# A nanobody interface on a MarR family regulator

The target is a MarR family winged helix-turn-helix transcriptional regulator from *Paenibacillus ehimensis*, possibly just one domain of the protein.

Target sequence: MQGGRGDANPLGRLILEIRRLERNPRHYGGVGPLTPTEIHTIDAIGREDGILMSELAARLGITKGAATQIIGRLEAKALVRRTPHPGDSRSVIVSLAEQGKAAHKAHEELHRSFYNQLRAELGAEGISTFEEGIEKFIAFLKK

Starting nanobody (VHH): EVQLVESGGGLVQAGGSLRLSCVASGIGASLDFAAWYRQPPGNERDWVATIHRDETYYADSVKGRFTVSRDNAKNTLYLQMNSLEPEDTATYYCWDDDNAIWGQGTLVTVSS

The two are predicted to dock like this:
Amino acid sequence: MQGGRGDANPLGRLILEIRRLERNPRHYGGVGPLTPTEIHTIDAIGREDGILMSELAARLGITKGAATQIIGRLEAKALVRRTPHPGDSRSVIVSLAEQGKAAHKAHEELHRSFYNQLRAELGAEGISTFEEGIEKFIAFLKK
Amino acid sequence: EVQLVESGGGLVQAGGSLRLSCVASGIGASLDFAAWYRQPPGNERDWVATIHRDETYYADSVKGRFTVSRDNAKNTLYLQMNSLEPEDTATYYCWDDDNAIWGQGTLVTVSS
Repeated sequence: MQGGRGDANPLGRLILEIRRLERNPRHYGGVGPLTPTEIHTIDAIGREDGILMSELAARLGITKGAATQIIGRLEAKALVRRTPHPGDSRSVIVSLAEQGKAAHKAHEELHRSFYNQLRAELGAEGISTFEEGIEKFIAFLKK
Repeated sequence: EVQLVESGGGLVQAGGSLRLSCVASGIGASLDFAAWYRQPPGNERDWVATIHRDETYYADSVKGRFTVSRDNAKNTLYLQMNSLEPEDTATYYCWDDDNAIWGQGTLVTVSS
């Protein structure tokens, strides 16, 4: 076994847990099941006016074709709506359906609850260190 | 105000069939964007099937066994359930997205 990169690596364990959630999706606010990809797409859409499909793809860092496939699955689950842009019928606006808004709200509250717990355990300085570590990990993955 | 009332649940043996109904009443009732969900005992609600305009969609676990349909003249959504399995045991709920409302649910029990 080379250099301690195996089972003791918490970053490797994180990646495996995310993959497990893709195979065993969760409910958010009584809405589901939803994979990590699906709930983070719901987050990127937001609960307000909706978003152009092209802008959603940019926010997610994926192609417009990939975003369209994810939106098709969410629309099948009654979580999103697609409408033509009022000023340009070639453009598509994606917005949350009412169940998508419920999922978004529950996920937002879960994220807030996690951070409140972290703040109680680690303090404000600990939160800053945690977030810096996450950003460094993301930068490493993008290489 | 819109109300949804589900009916047609009951006890059925594995391999059997049931048809659930969801009647929408009140001003604004349309079921144009509607869905069936189910809540197994002790579990959360799972999506089952959607009807949106003329398009239908199904969860993988029910594809080929369940059919969602709508009768606009009666403001009624249907779920035809064939080849029922014990794992289909749940309270089934109708959802109307345009009015953001649930029905009260109807219990389906599938015995082995």

The site spanned a target loop from His27 to Pro33, a stretch from Glu75 to Arg81 running from helix into strand, and Ala97 to Gln99. Numbering is sequential along each chain, not by an antibody scheme, and all edits are to the binder. Every structure and binding effect here came from calculation rather than experiment.

## CDR1 and CDR3 around the target's Arg81

The first candidate, Phe33→Tyr + Tyr57→Leu + Asp97→Thr, was predicted to bind far worse than the starting design. In the original binder, Phe33 lay against the target's Ala78, Arg81 and Ala97, Tyr57 rested on its Ala76, and Asp97 formed a salt bridge with its Arg81. The variant had no reliable pose, and the loss could not be assigned to one edit.

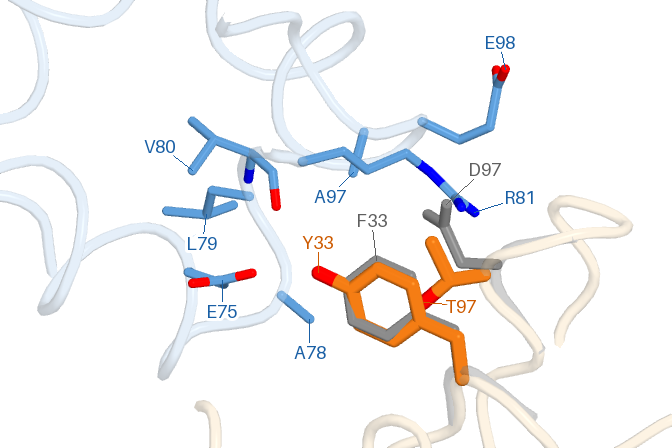
Phe33→Tyr and Asp97→Thr overlaid on the earlier pose, with old side chains gray, new ones orange and target residues, including Ala78 and Arg81, blue. Each close-up shows one of several predicted models, with close polar atoms joined by dashes; the description keeps to bonds found in a majority of the models.

Phe33→Val + Trp95→Ile + Asp98→Glu was strongly disfavored by the calculation. It removed two aromatic rings, including the one against the target's Glu98 and Gln99, and lengthened an acid paired with its Arg81. No dependable complex emerged, perhaps because the smaller side chains covered too little surface.

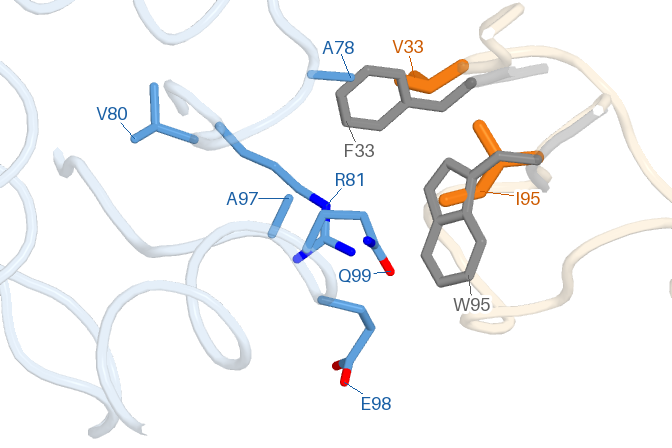
Phe33→Val and Trp95→Ile near the target's Ala78, Arg81, Glu98 and Gln99.

On its own, Phe33→Tyr was predicted to weaken binding greatly. One added hydroxyl left the pose uncertain, suggesting that the ring's seat by the target's Ala78 had no room or partner for a polar tip. This edit could have accounted for the first candidate's result.

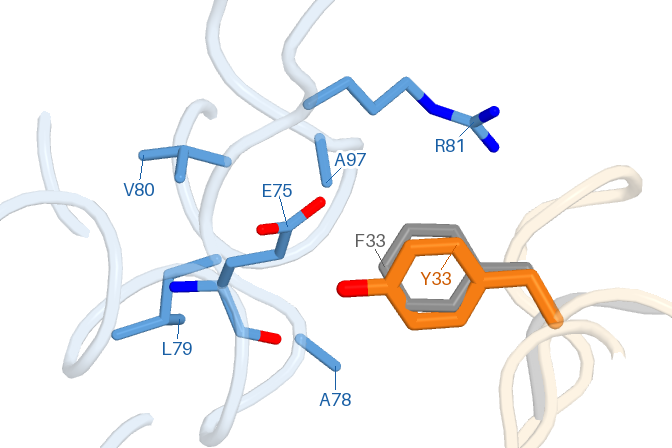
Phe33→Tyr overlaid on the earlier pose, beside the target's Ala78, Arg81 and Ala97.

Asp97→Thr alone was far superior by the score and became the running best. The aspartate's salt bridge to the target's Arg81 and its contacts with Glu98 gave way to packing against Ala78 and a backbone hydrogen bond with Arg81. A compact, neutral side chain may have suited this spot better than an acid beside the target's acidic Glu98.

The rest of the interface adjusted. The binder's Phe33 traded the target's Arg81 and Ala97 for Glu75, and the binder's Trp95 left the target's Glu98. Framework residues Tyr37 and Glu44 gained contact with the target's Val31 and Gly30, respectively.

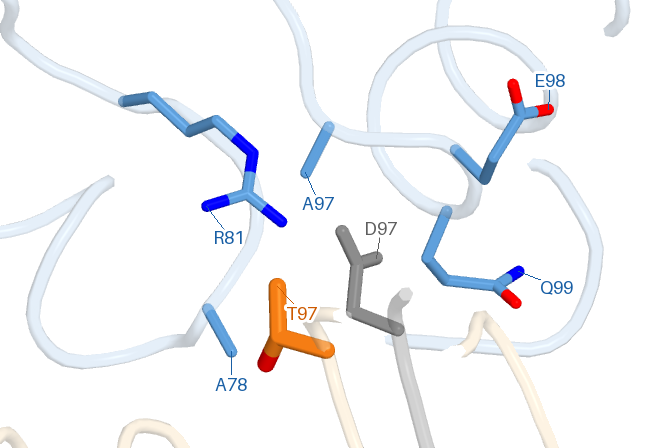
Asp97→Thr among the target's Ala78, Arg81 and Glu98.

## CDR3 beside the target's Glu98 and Gln99

With Thr97 in place, Phe33→Met + Trp95→Asp + Asp98→Ser was predicted to bind much worse. The binder gave up rings that had touched the target's Glu75, Ala78 and Gln99, along with the acid bridging to its Arg81. No convincing pose remained to separate these effects.

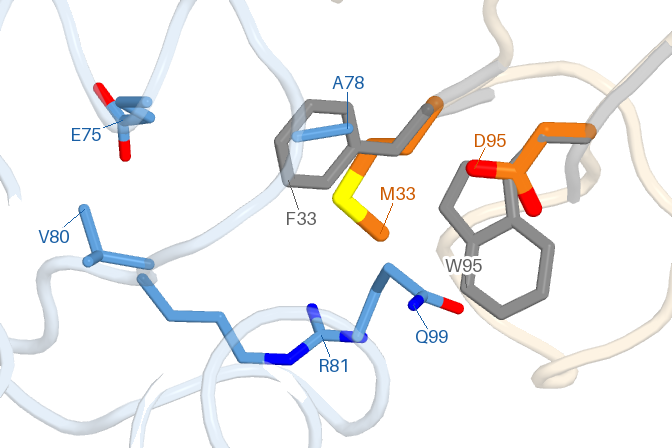
Phe33→Met and Trp95→Asp overlaid on the earlier pose, near the target's Glu75, Ala78 and Gln99.

The calculation also heavily disfavored Ala100→Lys. The alanine had sat against the target's Glu98, where a positive charge might seem welcome, yet the variant could not be placed with confidence. Lysine may have been too long for such a close contact.

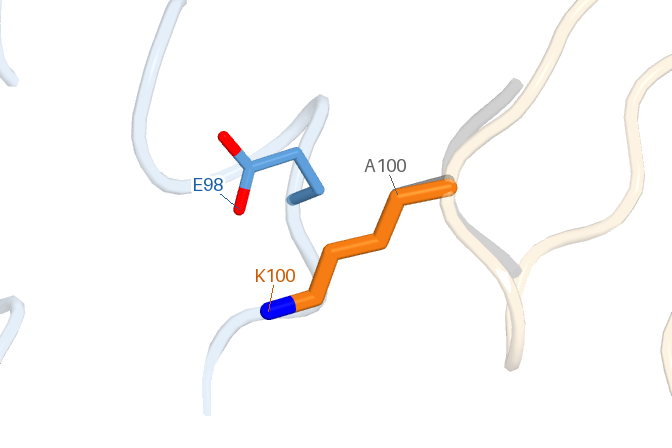
Ala100→Lys next to the target's Glu98.

## CDR2 against the target's Ala76

Thr50→Leu was far inferior to the running best by the score. Threonine had both touched the target's Ala76 and hydrogen-bonded to its backbone, a bond that leucine's side chain cannot make. The nanobody adopted a different pose, with Leu50 against the target's Asn116 and Gln117, so the small polar residue probably helped anchor the original one.

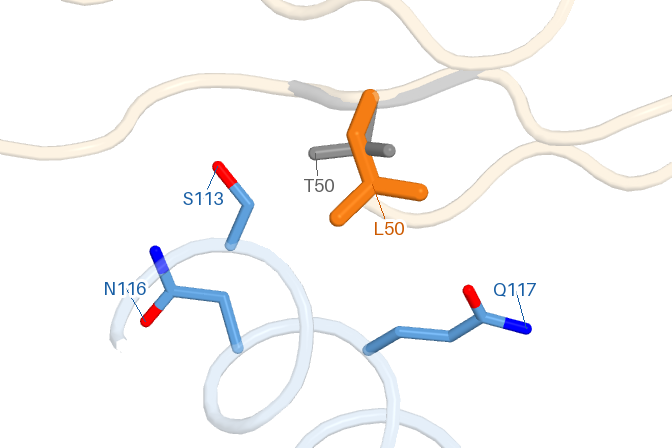
Thr50→Leu with the old binder overlaid on the new pose, near the target's Ser113, Asn116 and Gln117.

Predicted binding weakened sharply with Tyr57→Glu, which yielded no trustworthy pose. The tyrosine had covered the target's Ala76. A carboxylate was plausibly a poor match for that nonpolar surface, especially with the target's Glu75 next door.

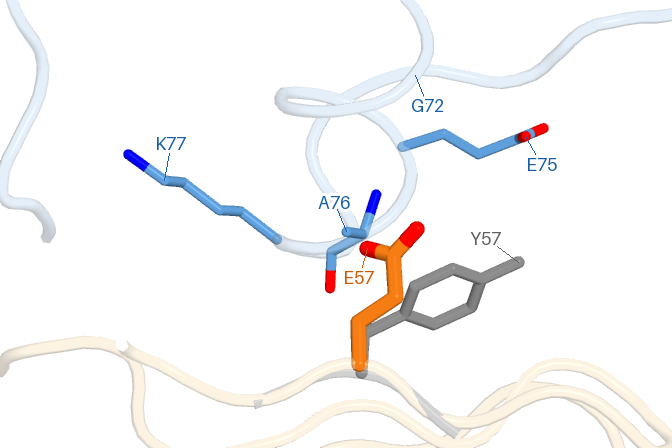
Tyr57→Glu overlaid on the earlier pose, by the target's Glu75, Ala76 and Lys77.

## Across the CDR loops

Phe33→Asn + Thr97→Asn + Asp98→Lys was predicted to bind far worse, and its placement was unresolved. Two side chains that had touched the target's Ala78 became amides, and the acid paired with its Arg81 became a base. Lost packing and charge repulsion could both have contributed.

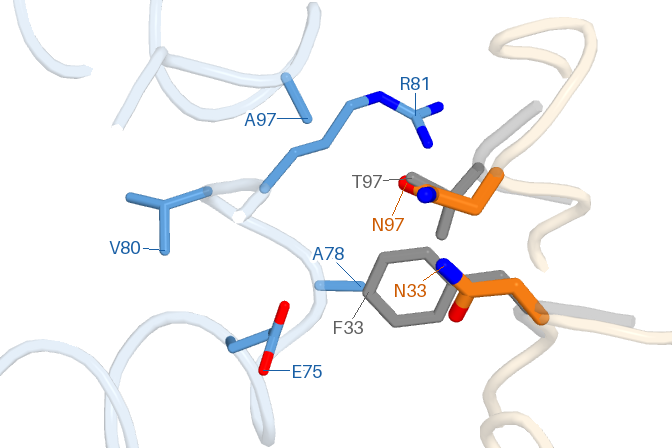
Thr97→Asn and Phe33→Asn overlaid on the earlier pose, around the target's Glu75, Ala78 and Arg81.

Ala34→Val was favored by the calculation and joined Thr97 in the running best. Neither alanine nor valine touched the target consistently, although the binder's Trp102 gained a hydrogen bond to the target's Gln99. The effect was presumably indirect, perhaps through firmer packing inside the nanobody.

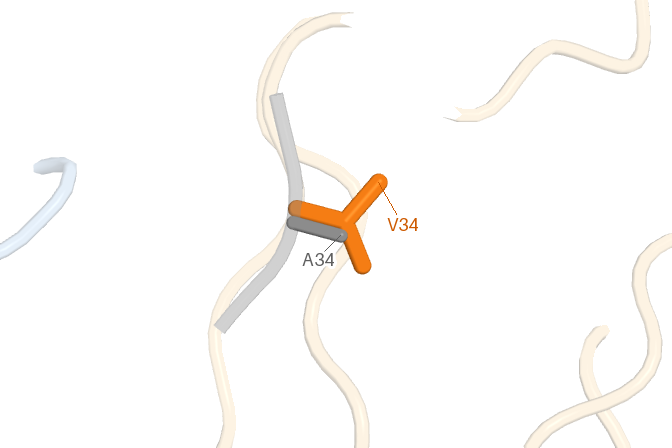
Ala34→Val, with no target residue close enough to be drawn.

Thr50→Glu + Thr97→Tyr + Ala100→Asn was predicted to weaken binding, and it changed the pose. Binder position 50 left the target's Ala76 to bond with the backbone of Gly29 and Gly30. Thr97 had only grazed the target by this stage, whereas Tyr97 engaged its His27 and Leu110. Position 100 left the target's Glu98 and merely brushed Arg20 and Leu21. The new contacts evidently did not make up for the old.

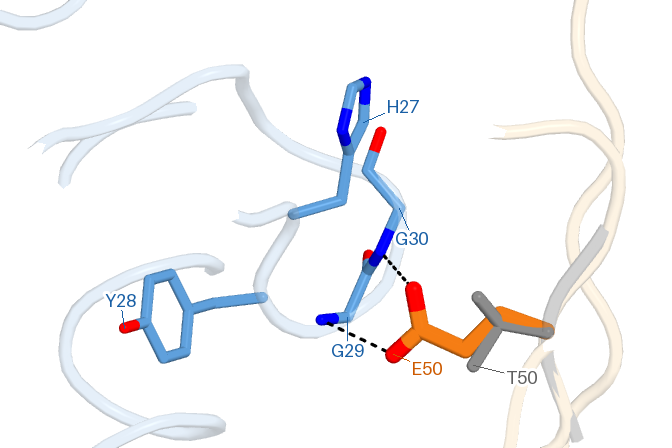
Thr50→Glu with the old binder overlaid on the new pose, beside the target's His27, Gly29 and Gly30.

Tyr57→Met + Thr97→Val + Asp98→Asn was predicted to bind better, and all three edits entered the running best. Methionine kept the contact with the target's Ala76. Valine, shaped like threonine but nonpolar, settled against the target's Ala78, while asparagine gave up the salt bridge and scarcely reached its Arg81. Better nonpolar packing may have outweighed the lost charge pair, but no edit was tested separately.

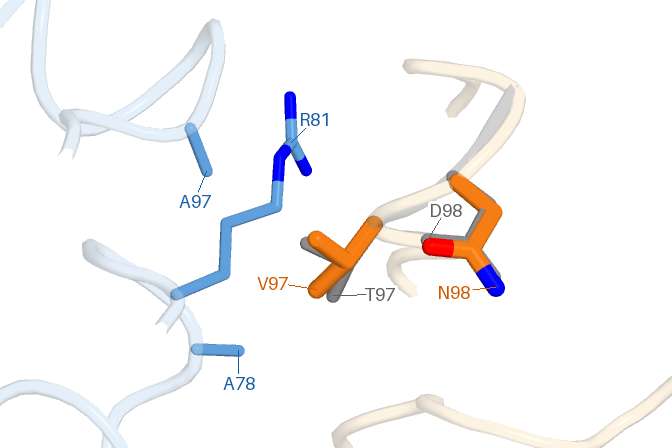
Thr97→Val and Asp98→Asn near the target's Ala78, Arg81 and Ala97.

## The side chains around the target's Ala78

Trp95→Val was inferior by the score. Tryptophan had hydrogen-bonded to the backbone of the target's Ala78 and lain against Gln99, while valine only skimmed Ala78. The binder's Phe33, Tyr37 and Arg45 found new contacts, but its Phe33 lost the target's Ala78 and its Trp47 lost the target's Ala76. The large indole seemed to help hold the surrounding interface in register.

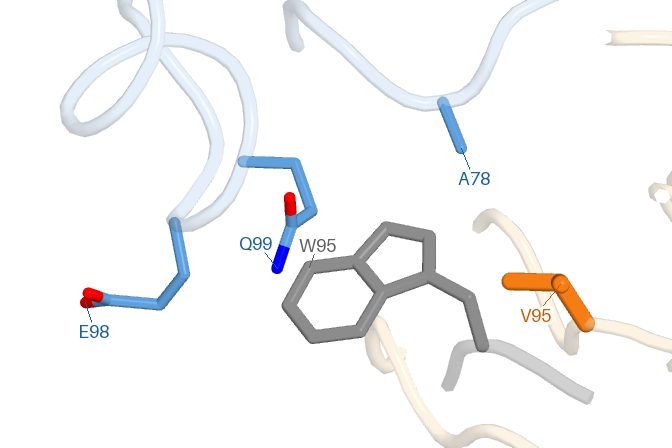
Trp95→Val by the target's Ala78, Glu98 and Gln99.

The candidate carrying only Phe33→Asn was predicted to bind worse. The ring had rested on the target's Glu75 and Ala78, and the shorter, polar amide made no lasting contact, suggesting that nonpolar bulk mattered here.

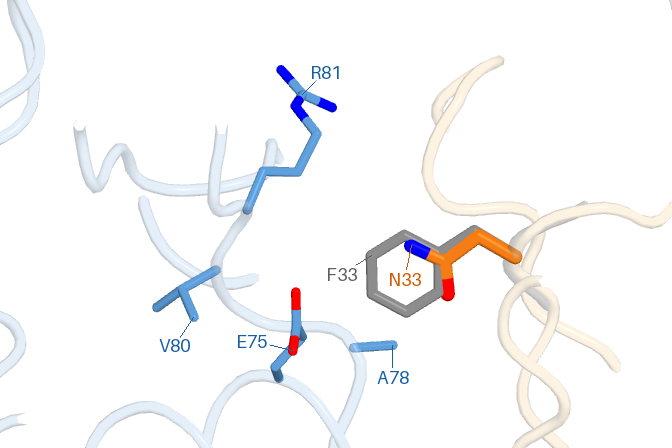
Phe33→Asn near the target's Glu75, Ala78 and Arg81.

Trp95→Asp was strongly disfavored by the calculation, with no credible pose. Like valine, aspartate lacked the indole's surface and its hydrogen-bond donor for the target's Ala78. It also put a negative charge near the target's Glu98, which may explain the larger penalty.

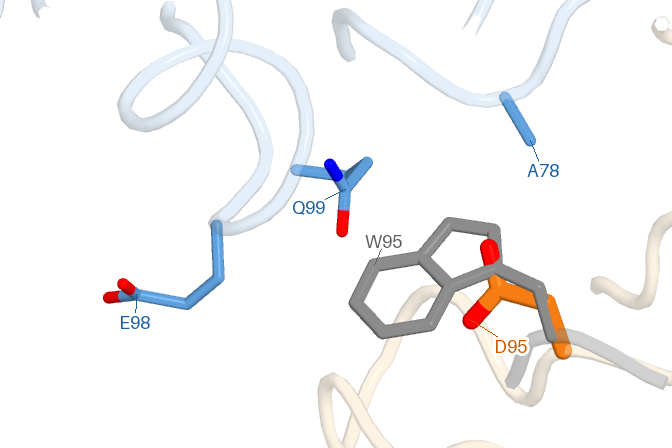
Trp95→Asp overlaid on the earlier pose, near the target's Ala78, Glu98 and Gln99.

Phe33→Leu + Arg53→Pro + Met57→His was predicted to weaken binding severely. It altered the side chains covering the target's Glu75, Ala78 and Ala76. The binder's Arg53 had made no stable contact, but proline could have distorted CDR2. Without a reliable pose, the cause stayed open.

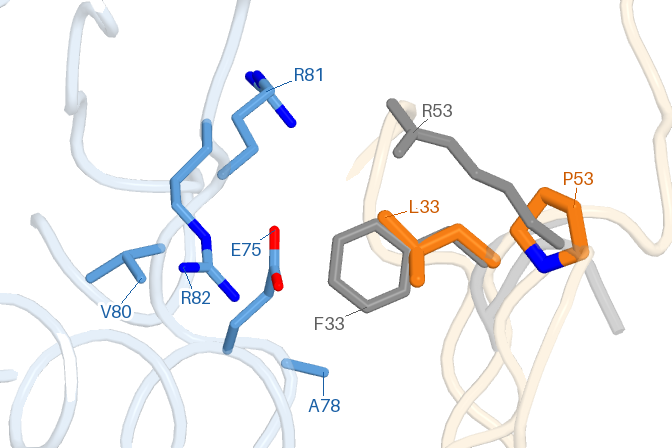
Phe33→Leu and Arg53→Pro overlaid on the earlier pose, near the target's Glu75, Ala78 and Arg81.

## The assembled interface

The best design overall carried Ala34→Val + Tyr57→Met + Asp97→Val + Asp98→Asn. It was predicted to bind far better than the start, with a confidently modelled interface.

Final sequence: EVQLVESGGGLVQAGGSLRLSCVASGIGASLDFVAWYRQPPGNERDWVATIHRDETMYADSVKGRFTVSRDNAKNTLYLQMNSLEPEDTATYYCWDVNNAIWGQGTLVTVSS

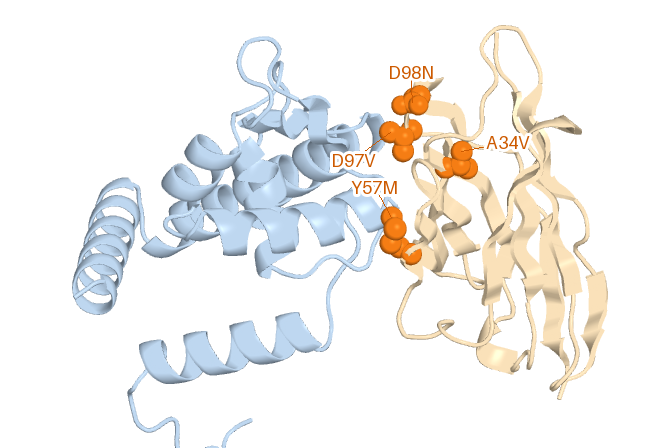
The whole final complex, with the target pale blue, the binder pale orange and side chains that differ from the start as orange spheres.

The predictions favored close, largely uncharged packing over the target's Ala76 and Ala78, supported by hydrogen bonds to its backbone. On the binder, that meant phenylalanine at 33, the small hydrogen-bonding threonine at 50, tryptophan at 95 and a compact, neutral, branched residue at 97. Methionine served at 57, alanine was preferred to lysine at 100, and valine at 34 helped without touching the target.

The framework supplied much of the remaining contact, though it was never edited. The binder's Tyr37 and Glu44 to Trp47 held the target's loop from His27 to Gly32, Trp47 also covered the target's Ala76 and Lys77, and Trp102 met its Val31 and Gln99.

The calculations argued against shrinking the rings at binder positions 33 and 95, adding a hydroxyl at 33, swapping Thr50 for leucine, or placing acids at 57, 95 or 97. Salt bridges to the target's Arg81 appeared dispensable, as the best design kept neither of the original ones.